# Mutating a nanobody against NatR

The target is the HTH LytTR-type domain of the Bacillus subtilis transcriptional regulatory protein NatR.

Target sequence: ILIKQKSEMHVLQKKDIIFAERTGRSTTIVTTAEEVQTYQTLNDIKGDLPEKDFLRSHRSFIINIHYIKHFSAYTKHSFTVSFEGTSKKAMITKQQLDYFQNYYF

Starting nanobody, numbered sequentially: DVQLVESGGGLVQAGGSLRLSCAASGFTFDAFFEYWGRQAPGKGREWVSGIIVISDSIAYAKSVKGRFTISRDNAKNTLYLQMNNLKPEDTALYYCARADSRNIRKKYWGQGTQVTVSS

Backbone model:
Amino acid sequence: ILIKQKSEMHVLQKKDIIFAERTGRSTTIVTTAEEVQTYQTLNDIKGDLPEKDFLRSHRSFIINIHYIKHFSAYTKHSFTVSFEGTSKKAMITKQQLDYFQNYYF
Amino acid sequence: DVQLVESGGGLVQAGGSLRLSCAASGFTFDAFFEYWGRQAPGKGREWVSGIIVISDSIAYAKSVKGRFTISRDNAKNTLYLQMNNLKPEDTALYYCARADSRNIRKKYWGQGTQVTVSS
């Protein structure tokens, strides 16, 4: 996958991507080795990723299902997502967690 | 050691019903997901129905919705699949599976129980 940064392109291996987070005008892609920032939206990035391996878990997150370790309750409608390969966490809505079991088991 | 043992499969005529059971033993952690899958000859695995244990959320594959019902008996640590109005295309090896609440990438499967639906 090619990640667009201002004046250059960054090549990331899809298998190494753990999750992506949108914060304001920036998207951070967390991999097993590095973090890469881009102005591309989560919609742009999701379009380049295999649907069977990546889930739009939350309006601000895309997660790789193969790195999920466990989920922890956060609110009645959301959970935190813990991963192998990073101490950083993402979020998943209850609706997307229901969808997750349908798609990836 | 951990075990998942399916039972209740068999030969049934189209339109008939079967109830599958999956007995779980030896698990030291709670399940996060409990589900049924199936595999027809010459086809890949298909997810059929599942439960997210902590939220009691239940989901079904489109192909079985309205015909199949998943349930749990917590006291017996047993997962069930009630299958009604069976069709020949439901013929498959049915297996239960469970994902560990502490690491959902640790998945456990049973050996499966055969369901054969004759026309």

All structures and outcomes here come from computed predictions, not from measurements of binding.

## Mutant 1

The binder's mutations are F to T at position 33 and R to I at position 105. F33, in CDR1, lies against target F71, L97, F100 and Q101; R105, in CDR3, contacts target Y67 and I68 and forms a salt bridge with E84.

The pair yields a binder predicted to grip far less firmly than the starting design, which remains the current lead. No reliable pose emerges, though losing the ring or the charge could be responsible.

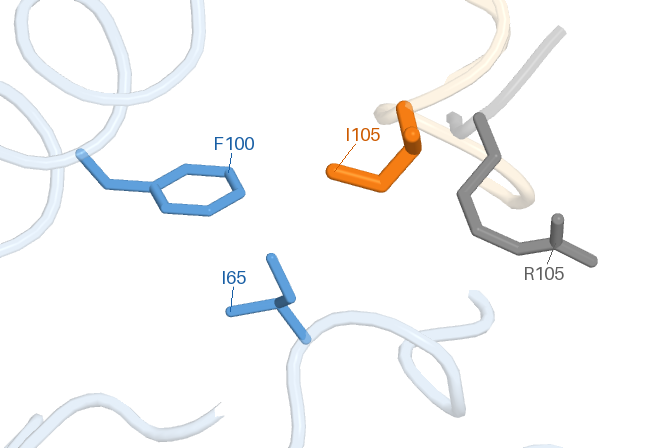
R (gray) to I (orange) at position 105, with target I65 and F100 (blue) and the old binder overlaid on the new pose. The close-ups each come from a single predicted structure, whose polar contacts are dashed; some don't hold up in repeat predictions, and the text doesn't count them.

## Mutant 2

Next come F to Y at position 33, I to N at position 52 and R to S at position 102. F33 meets the target's hydrophobic patch around F71, I52 in CDR2 touches target L97, D98 and Q101, and R102 grazes target K69 and H70.

The result is a far looser predicted binder than the current lead. Its placement is uncertain, so contacts cannot explain why.

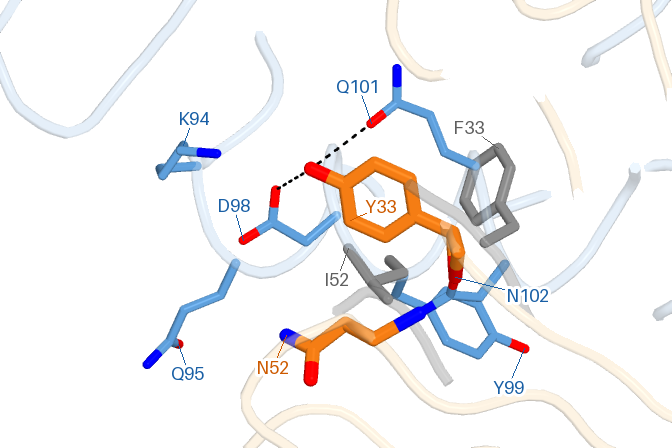
F to Y at position 33 and I to N at position 52, overlaid on the new pose, with target K94, D98 and Q101.

## Mutant 3

This mutant combines I to T at position 51, S to Y at position 57 and S to R at position 101. The I51 backbone hydrogen-bonds to target Q101, S57 hydrogen-bonds to target D98, and S101 brushes target H70.

It is expected to bind more weakly than the current lead. The pose is unsettled, but tyrosine may be too long to reproduce serine's bond.

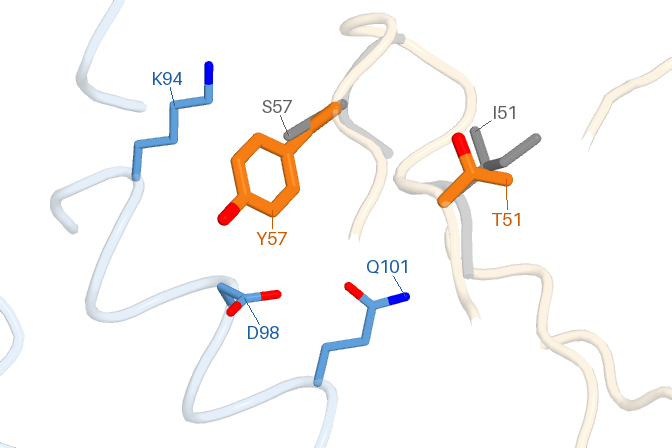
S to Y at position 57 and I to T at position 51, overlaid on the new pose, with target K94, D98 and Q101.

## Mutant 4

The mutations are F to I at position 32, I to W at position 54, A to H at position 59 and I to F at position 104. F32 touches target F71 and L97, I54 meets target F79, and A59 grazes target Q101. I104 rests on target I68, F71 and F100 and pairs backbones with K69.

Introducing them sharply lowers predicted affinity relative to the current lead. No dependable pose results; the larger side chains may crowd the interface.

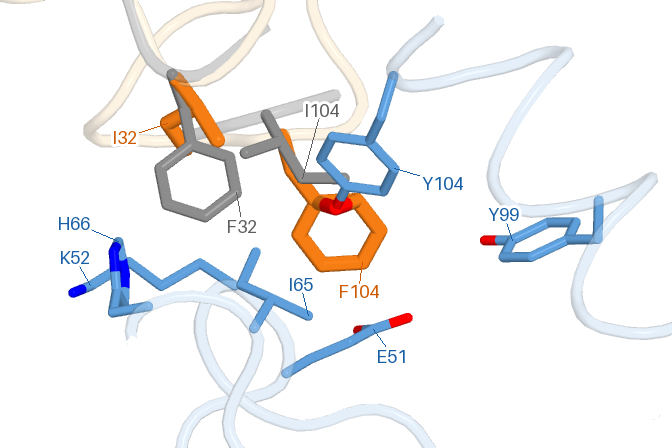
I to F at position 104 and F to I at position 32, overlaid on the new pose, with target I65, H66 and Y104.

## Mutant 5

Consider V to T at position 53 and R to E at position 102. V53 has no lasting target contact, and R102 only skims target K69 and H70.

Neither mutant nor current lead is clearly the better predicted binder, so the lead stays. Although neighboring contacts shift, both new residues remain peripheral, which probably explains why even a charge reversal is tolerated.

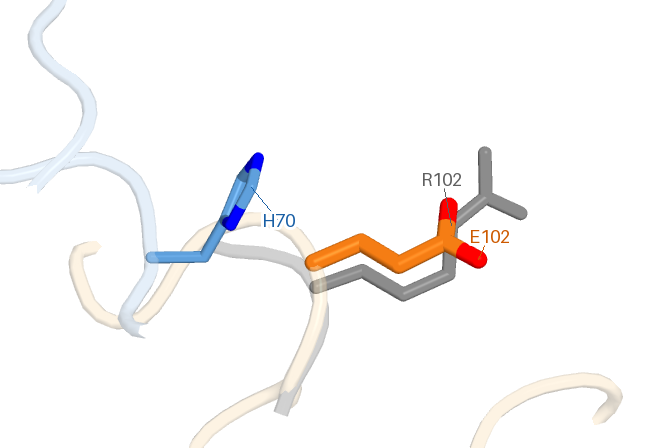
R to E at position 102, with target H70.

## Mutant 6

Here F to M at position 32 accompanies I to H at position 51. F32 lies against target F71 and L97, and the I51 backbone bonds to target Q101.

Following these mutations, predicted binding is enhanced, and this mutant becomes the current lead. M32 keeps only target F71, and H51 hardly reaches target Q101. However, binder I54 gains target S72, and binder S55 gains target F79 and K94, suggesting that CDR2 sits more snugly.

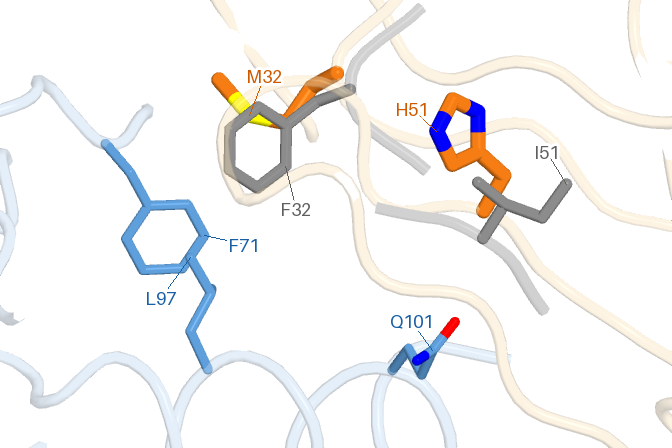
F to M at position 32 and I to H at position 51, with target F71, L97 and Q101.

## Mutant 7

The mutations are F to M at position 33, I to L at position 54, S to I at position 55 and K to L at position 107. F33 now touches target F71, F100 and Y104, and I54 touches target S72, A73 and F79. S55 hydrogen-bonds to target D98, and K107 to the backbone of target Y104.

They yield a binder modelled to grip slightly less firmly than the current lead. M33 keeps the same partners, L54 meets target F71 and F79, and I55 adds target L97. I55 and L107 lose their hydrogen bonds, a plausible cost.

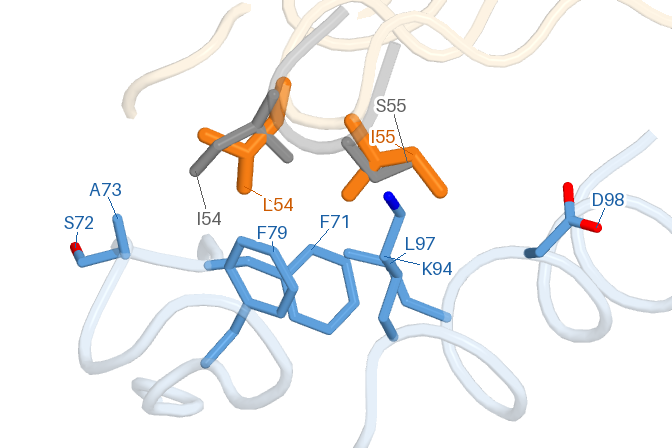
S to I at position 55 and I to L at position 54, with target F71, F79, K94 and D98.

## Mutant 8

The only mutation is N to W at position 103, where the binder's asparagine leans on target K69.

The result is a looser predicted binder than the current lead. It has no trustworthy pose, but the bulky ring might disturb the adjacent backbone pairing with the target's strand.

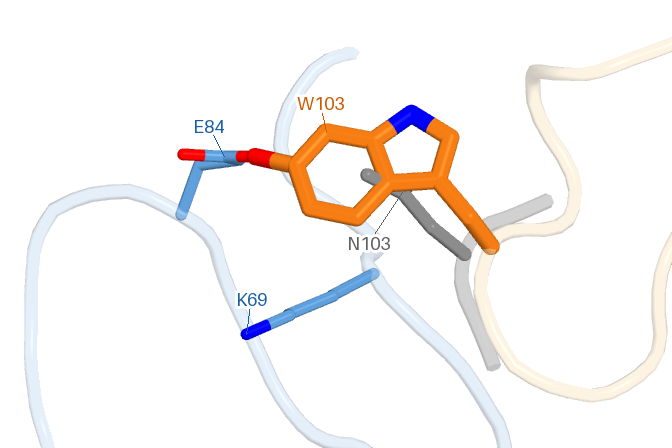
N to W at position 103, with target K69 and E84.

## Mutant 9

This mutant carries M to F at position 32, I to N at position 52, S to T at position 55 and A to V at position 99. M32 touches target F71; I52, target L97, D98 and Q101; S55, target F79, K94 and D98; and A99, target Y104.

It is predicted to bind more strongly than the current lead and replaces it. F32 spans target F71, L97, F100 and Y104, while V99 stays on Y104. N52 hydrogen-bonds to the backbone of target L97. T55 keeps the bond to target D98 and adds packing against L97. Fuller hydrophobic coverage alongside polar bonds probably helps, though no mutation is isolated.

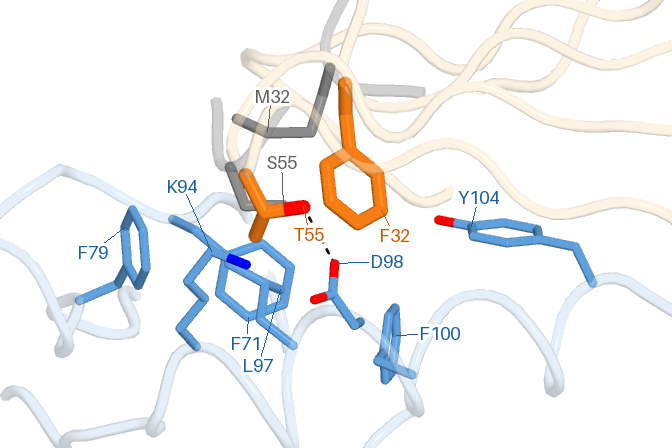
S to T at position 55 and M to F at position 32, with target F71, L97, D98 and Y104.

## Mutant 10

Next come F to V at position 33, S to Y at position 57 and K to L at position 107. F33 contacts target Q101 and F105, S57 hydrogen-bonds to target K94 and D98, and K107 touches target Y104.

Introducing them greatly lowers computed affinity relative to the current lead. As in mutant 3, the pose is unreliable, casting suspicion on the shared Y57 without isolating it.

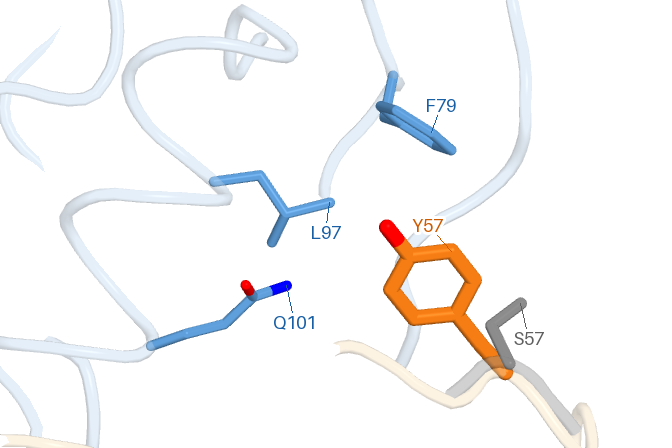
S to Y at position 57, overlaid on the new pose, with target F79, L97 and Q101.

## Mutant 11

Take F to Q at position 32 and V to F at position 99. F32 covers target F71, L97, F100 and Y104, and V99 also meets Y104.

Of the two designs, the current lead is by far the better predicted binder. F99 adds target F105, but Q32 trades the hydrophobic patch for target H70 and a hydrogen bond to the F71 backbone, probably a poor exchange.

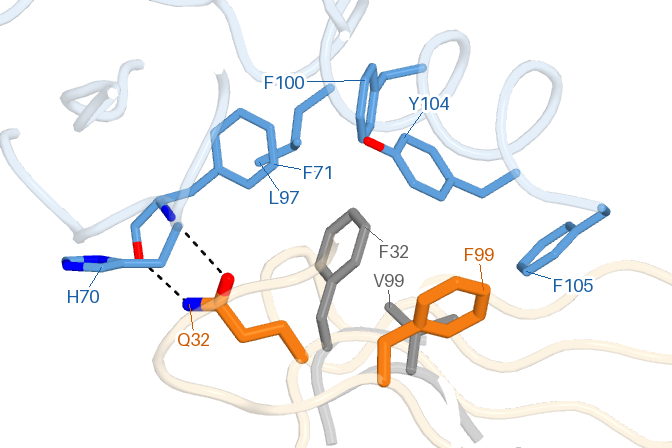
F to Q at position 32 and V to F at position 99, with target H70, F71, Y104 and F105.

## Mutant 12

The mutations are F to W at position 33, Y to V at position 35 and S to V at position 101. F33 touches target Q101 and F105, Y35 meets target F105, and S101 grazes target H70.

Following these changes, modelled binding falls below the current lead's. V35 retains its partner and V101 stays marginal. W33 bonds to target Q101 and reaches L97 and F100, while binder F32 loses target F71, L97 and F100. Tryptophan may be displacing its neighbor.

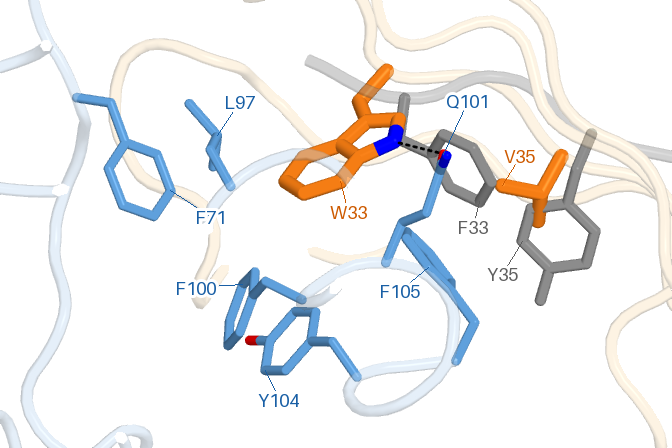
F to W at position 33 and Y to V at position 35, with target L97, F100, Q101 and F105.

## Mutant 13

This mutant combines N to H at position 52, T to V at position 55 and I to V at position 104. N52 bonds to the backbone of target L97, T55 bonds to target D98, and I104 rests on target I68, F71 and F100.

The combination yields a binder expected to grip less firmly than the current lead. H52 and V104 preserve these contacts, but V55 lacks threonine's hydroxyl and loses its bond. That loss, or thinner packing by the smaller V104, may be responsible.

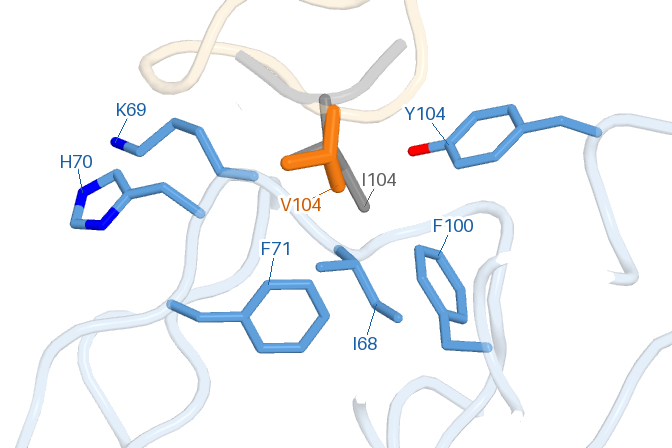
I to V at position 104, with target I68, K69, F71 and F100.

## Mutant 14

The mutations are D to P at position 30, F to L at position 33 and D to E at position 100. Neither aspartate steadily contacts the target; F33 touches target Q101 and F105.

The result is a tighter predicted binder and becomes the current lead. L33 meets target Q101 and Y104, and binder I54 gains target F71. Leucine may fit better beside binder F32, although P30 and E100, still without steady contacts, could help by shaping their loops.

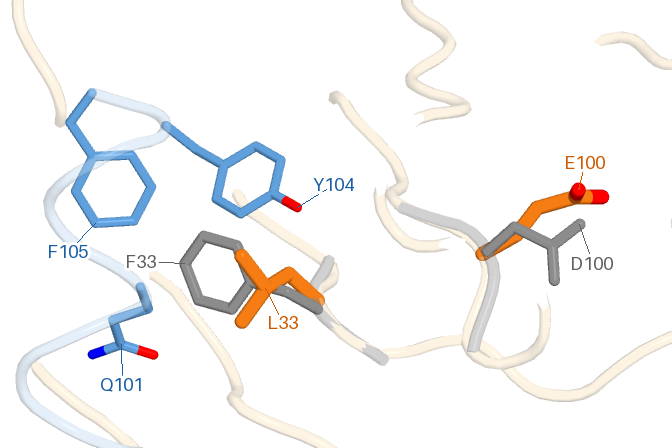
F to L at position 33 and D to E at position 100, with target Q101, Y104 and F105.

## Mutant 15

The mutation is I to L at position 54, where isoleucine lies against target F71, F79 and L97.

This mutant is predicted to bind slightly more strongly than the current lead and replaces it. The partners are unchanged, so contacts do not explain the gain; leucine's branching may simply fit better.

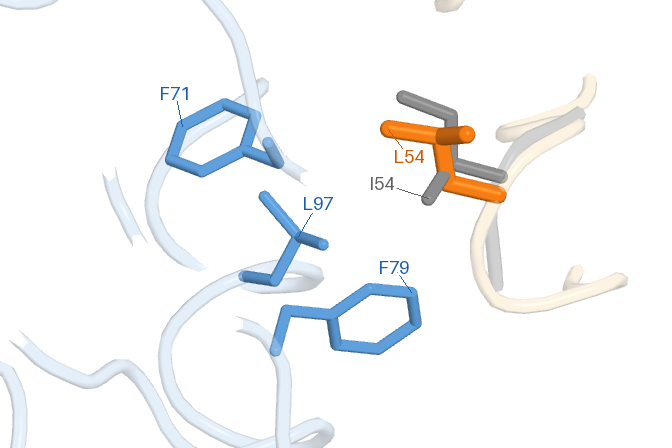
I to L at position 54, with target F71, F79 and L97.

## What the target wants

Mutant 15 is the best design overall, with far better predicted binding than the start and a moderately confident interface model. It carries the new residues P30, L33, H51, N52, L54, T55, V99 and E100.

Final sequence: DVQLVESGGGLVQAGGSLRLSCAASGFTFPAFLEYWGRQAPGKGREWVSGHNVLTDSIAYAKSVKGRFTISRDNAKNTLYLQMNNLKPEDTALYYCARVESRNIRKKYWGQGTQVTVSS

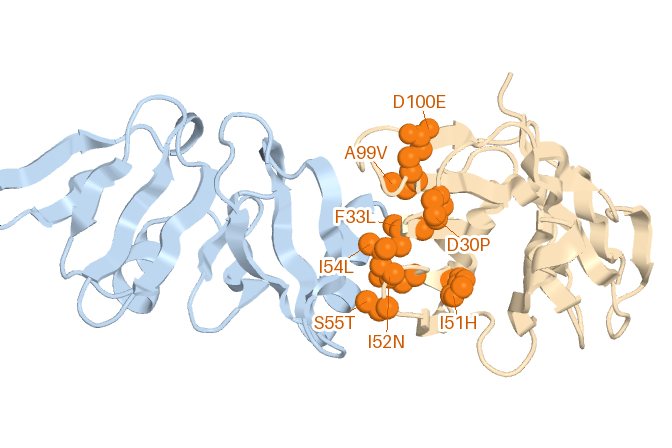
The final complex, with the target pale blue, the binder pale orange and side chains changed from the start as orange spheres.

The predictions favor hydrophobic cover for target F71, F79, L97 and F100, supplied by binder F32, L54 and I104, the last also pairing backbones with target K69. Aliphatic binder L33 and V99 meet target Y104, while aromatic binder Y35 and W47 meet target F105. Small polar side chains suit CDR2: N52 bonds to the backbone of target L97, and T55 and S57 to target D98.

The predictions disfavor tryptophan at binder position 103. With less certainty, because these mutations came in combinations, they also argue against glutamine at 32, tryptophan or small branched residues at 33, tyrosine at 57, resizing I104, and removing the hydroxyl at 55.